Mutating a nanobody against a CSD domain-containing protein

The target is a CSD domain-containing protein, possibly just one domain of it: MVKGTVKWFNATKGYGFLSTEDGQDVFVHFSALEDNGEFRTLDEGQAVEFEIVEGEKGPQASNVVKL

The starting nanobody: QVQLVESGGGLVQAGGSLRLSCAASGRIPNKIGMGWFRQAPGKEREIVGAIVIPIGFPYYADSVRGRVTISRDYAQNTVYLQMNSLKPEDTAVYYCAALVILDDDGGRQRPKREYWGQGTQVTVSS

All structures and effects here come from comparing computer predictions, not from measurements.

If you make I32Y/G107K/R108F in this binder, predicted binding goes down. Neither the start nor this CDR1 and CDR3 mutant settles into a reliable pose, so contacts can't say why.

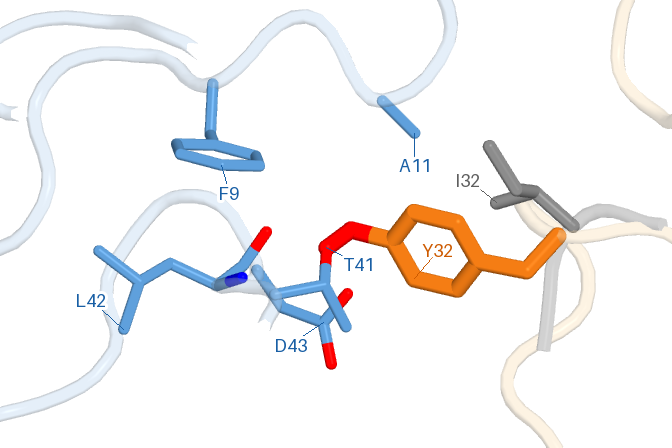
I32Y near target A11, T41 and D43, old binder overlaid on the new pose, with the old side chain gray, the new one orange and target residues blue. Each close-up shows one of several predicted models, with close polar atoms joined by dashes; the text follows the consensus of the predictions, so the two can differ.

With R108T/Q109R/E114S in CDR3, modelled target engagement is reduced relative to the start. The placement remains too uncertain to interpret.

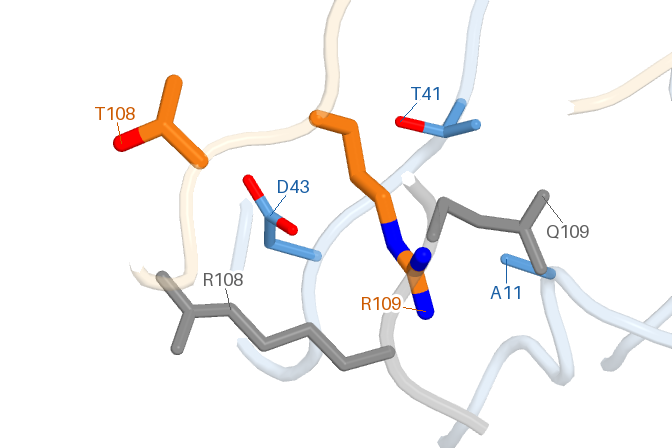
Q109R and R108T near target A11, T41 and D43, old binder overlaid on the new pose.

For predicted binding, Y59F/K112Y is detrimental. It removes a CDR2 hydroxyl and a CDR3 charge, again without a trustworthy pose, so the start remains the working design.

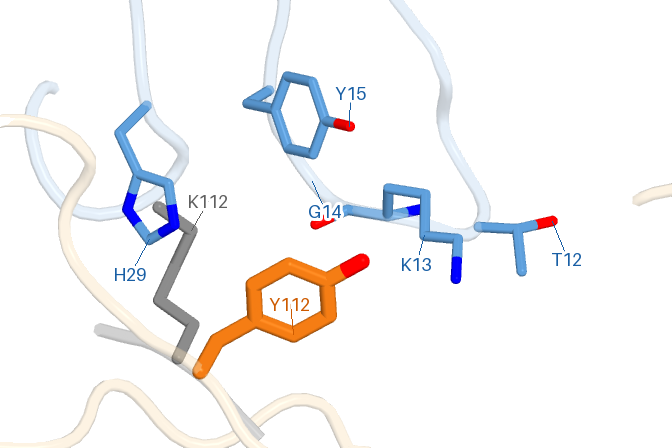
K112Y near target K13, Y15 and H29, old binder overlaid on the new pose.

In terms of binding, V52M/Y59L/E114T is expected to make the binder superior to the start, and it becomes the working design. A credible pose appears: M52 and T114 lie against target F39, and L59 against target F30. Covering these aromatic rings plausibly helps, though no single mutation can take the credit.

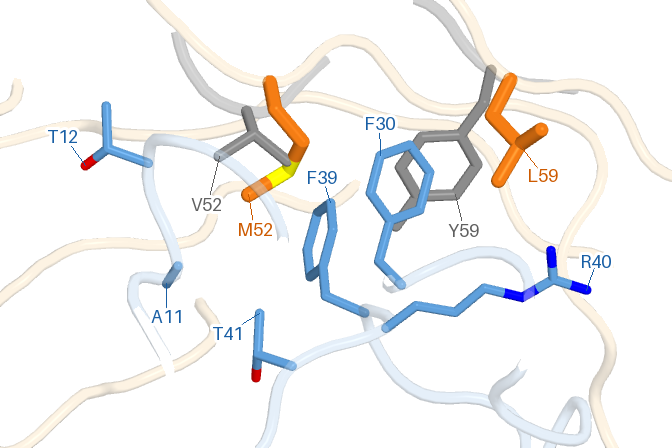
Y59L and V52M near target F30, F39 and R40.

The predicted effect of N30S/A50Y, judged against the working design, is an improvement, and both are kept. Binder position 30 makes no lasting contact either way. In CDR2, Y50 retains alanine's contact with target F39 and adds a hydrogen bond to the target's R40 backbone, a likely source of the gain.

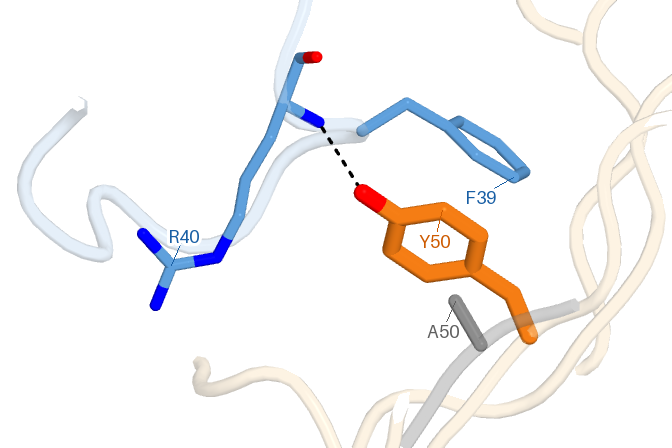
A50Y beside target F39 and R40.

If you make G33Q/P54A, computed binding goes up, so both carry forward. Q33 only grazes target A11 and F39. P54 rested against target T12, whereas A54 also reaches K13 and forms a backbone-to-backbone hydrogen bond with T12. Removing proline frees a backbone NH, which may help offset a lost salt bridge between binder K112 and target D43.

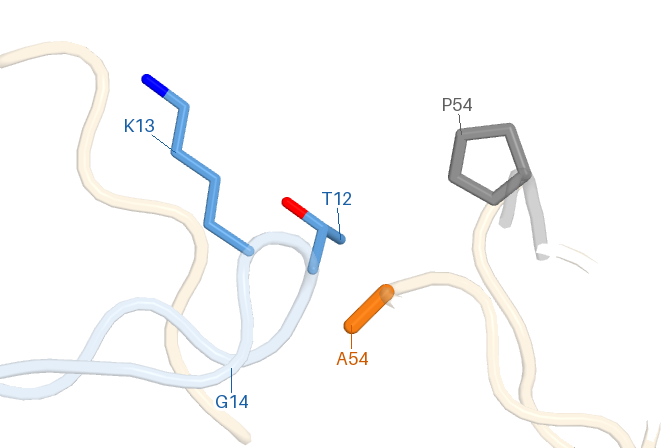
P54A near target T12, K13 and G14, old binder overlaid on the new pose.

With Y50H/L99N/R110F, predicted engagement is sharply reduced. H50 keeps the bond to the target's R40 backbone, but N99 puts a polar amide against target F39, and F110 loses arginine's salt bridge to target E44. The pose also shifts, taking framework F37 and R45 off target G37. Any of these could contribute.

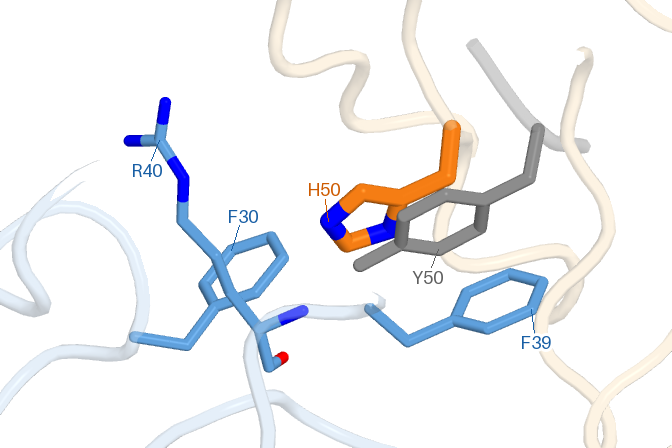
Y50H beside target F30, F39 and R40.

For modelled binding, Y50N/A97L is severely detrimental, leaving no reliable pose. Y50 and A97 both sat against target F39. Asparagine may be too polar there, or leucine too bulky for the space alanine occupied.

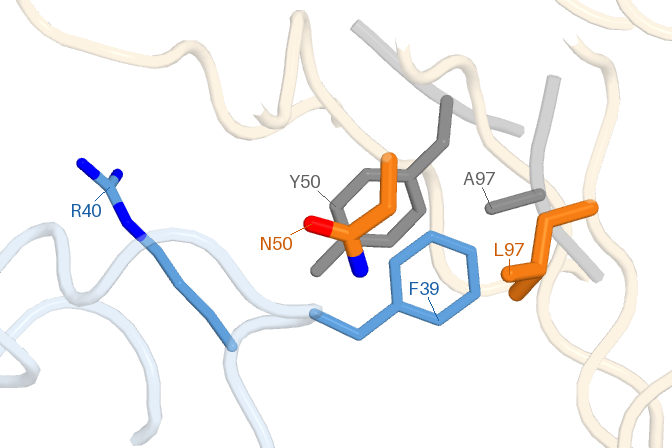
Y50N and A97L near target F39 and R40.

R108Y/P111H is predicted to leave the binder on par with the working design, and isn't kept. Position 108 trades a salt bridge with target E44 for packing against target W8, while position 111 leaves target T41 and merely brushes D43 and E44. The gains and losses may cancel.

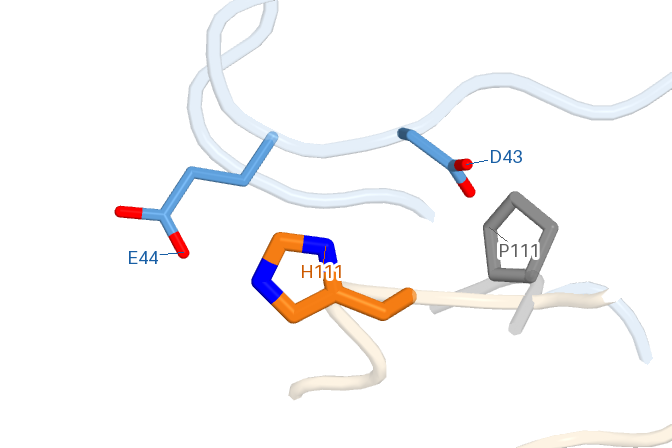
P111H near target D43 and E44, old binder overlaid on the new pose.

The effect of I101R/R110T/P111K on predicted binding is a reduction. R101 gives up most of isoleucine's contact with target A11 and T12, T110 drops the salt bridge to target E44, and K111 comes off target T41. Binder A54 also loses its backbone bond, so the cost may be spread widely.

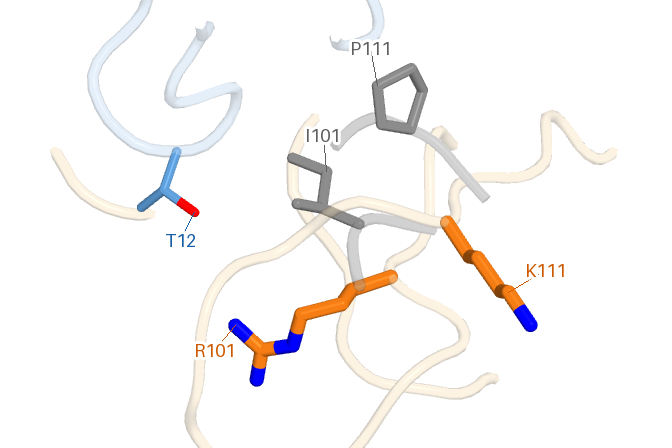
P111K and I101R with target T12, old binder overlaid on the new pose.

If you make A54T/I55A/R108L, expected binding goes down. T54 still hydrogen-bonds to target T12 but leaves K13, A55 loses a faint contact with target F30, and L108 cannot pair with target E44. Binder K112 regains its salt bridge to target D43, apparently without making up the difference.

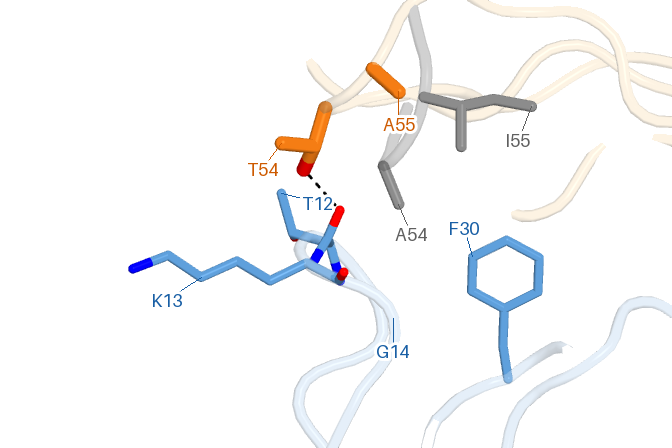
A54T and I55A near target T12, K13 and F30.

With Y50V/I53V/L59I, computed engagement falls far below the working design's. V50 still meets target F39 but has no hydroxyl for the R40 backbone, and V53 loses target T12. I59 gains packing around target F30 and binder Q33 picks up the R40 bond, so the contacts only partly explain so large a drop.

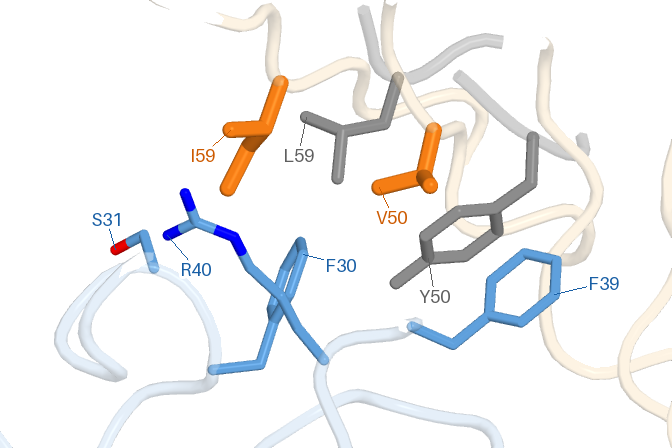
L59I and Y50V near target F30, S31, F39 and R40.

For predicted binding, Y50A/L59Y is beneficial, and this double reversion becomes the working design. A50 stays against target F39. Where L59 only skimmed target R40, Y59 lies against F30 and R40 and bonds to the R40 backbone. The pose shifts: binder Q33 also bonds to that backbone, and I32 settles on target A11 and T12. The start had A50 and Y59 too, so their value probably depends on the mutations acquired since.

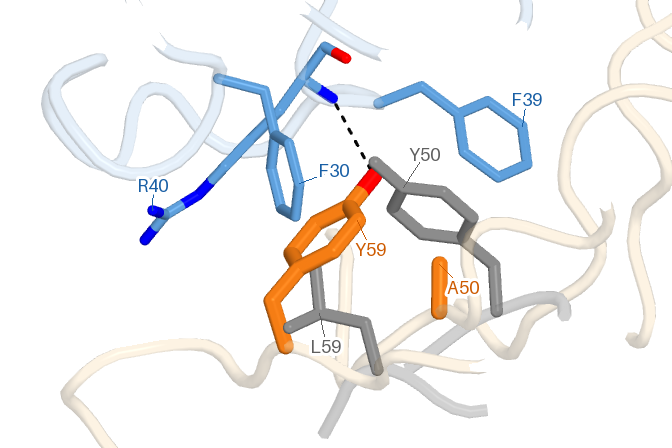
L59Y and Y50A beside target F30, F39 and R40.

In terms of binding, A54Q/A98V/K112I is expected to make the binder inferior to the working design. Q54 gains contact with target T12, and position 98 stays at the fringe of target F39. The likelier cost is at 112, where isoleucine loses both lysine's packing against target T41 and its salt bridge to D43.

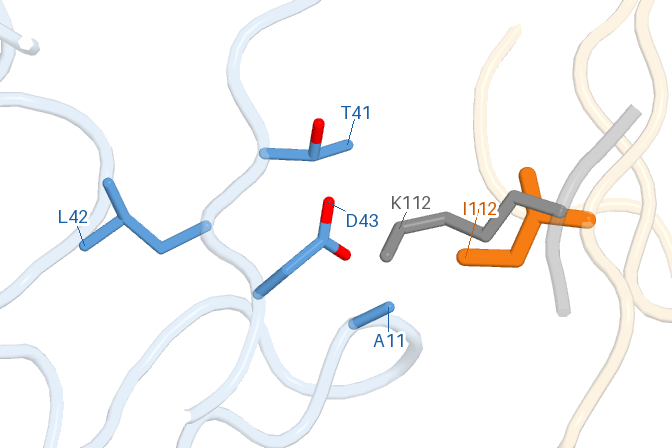
K112I near target A11, T41, L42 and D43.

The modelled effect of R108E/Q109K is neutral, so the working design stands. A glancing contact with target E44 simply passes from position 108 to 109. In this pose both look peripheral enough to tolerate a change of charge.

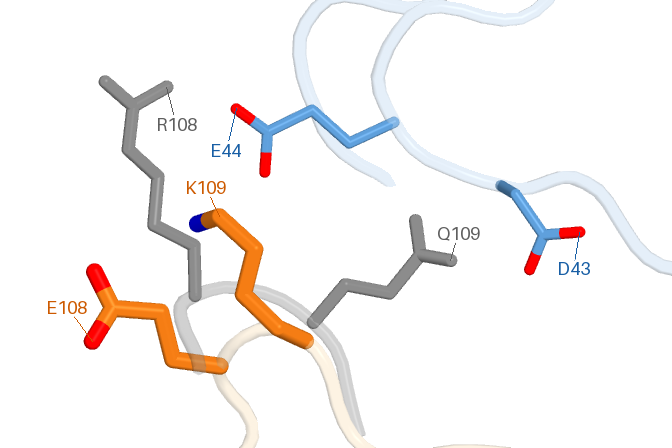
Q109K and R108E near target D43 and E44.

If you make I101L/Q109P, predicted binding stays about the same, and neither is kept. L101 brushes target A11 and T12 just as isoleucine did. P109 adds a contact with target E44 that glutamine lacked, to no evident benefit.

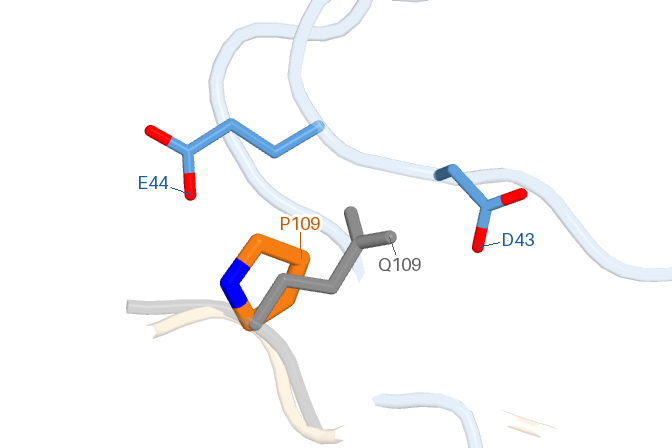
Q109P near target D43 and E44.

With K31I/G106S/T114K, predicted engagement is improved, and all three are kept. Positions 31 and 106 have no stable target contact before or after. T114 hardly reached target F39, whereas K114 lies against it and forms a salt bridge with target E38. Lysine's long hydrocarbon stem and charged tip seem well suited to an aromatic ring beside an acid, although this mutant doesn't isolate it.

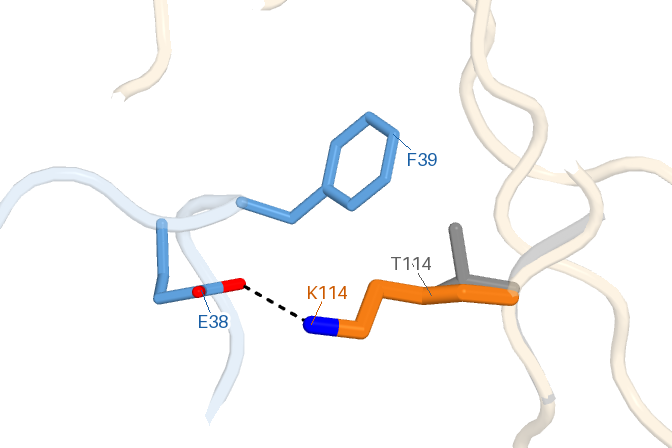
T114K beside target E38 and F39.

That mutant is the best design overall, with a confidently modelled interface and far better predicted binding than the start: QVQLVESGGGLVQAGGSLRLSCAASGRIPSIIQMGWFRQAPGKEREIVGAIMIAIGFPYYADSVRGRVTISRDYAQNTVYLQMNSLKPEDTAVYYCAALVILDDDSGRQRPKRKYWGQGTQVTVSS

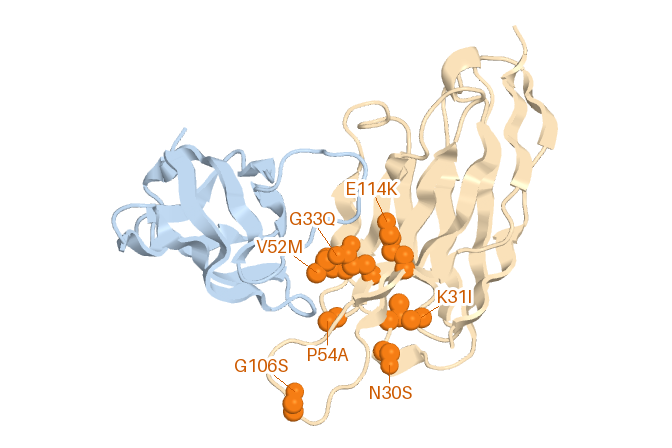
The final complex, target pale blue and binder pale orange, with side chains that differ from the start as orange spheres.

The predictions favor a mostly hydrophobic cradle for the target's F39 and F30. Target F39 is surrounded by binder F37 and I47 from the framework, L99, and small alanines at 50 and 97. Target F30 is covered by M52, I55, F57 and Y59 in CDR2, while binder I32 covers target A11 and T12.

Around that core, they favor hydrogen bonds to exposed target backbone: Q33 and Y59 reach target R40, and the backbone of I47 pairs with target G37. Lysines at 112 and 114 combine packing with salt bridges to target D43 and E38, respectively.

The likely things to avoid, all inferred from combined mutations, are a polar residue at 99, extra bulk at 97, loss of the lysine at 112, and histidine, asparagine or valine at 50. Judge positions 50 and 59 together, since the predictions favor a tyrosine that reaches the target's R40 backbone, and either position can supply it depending on the pose.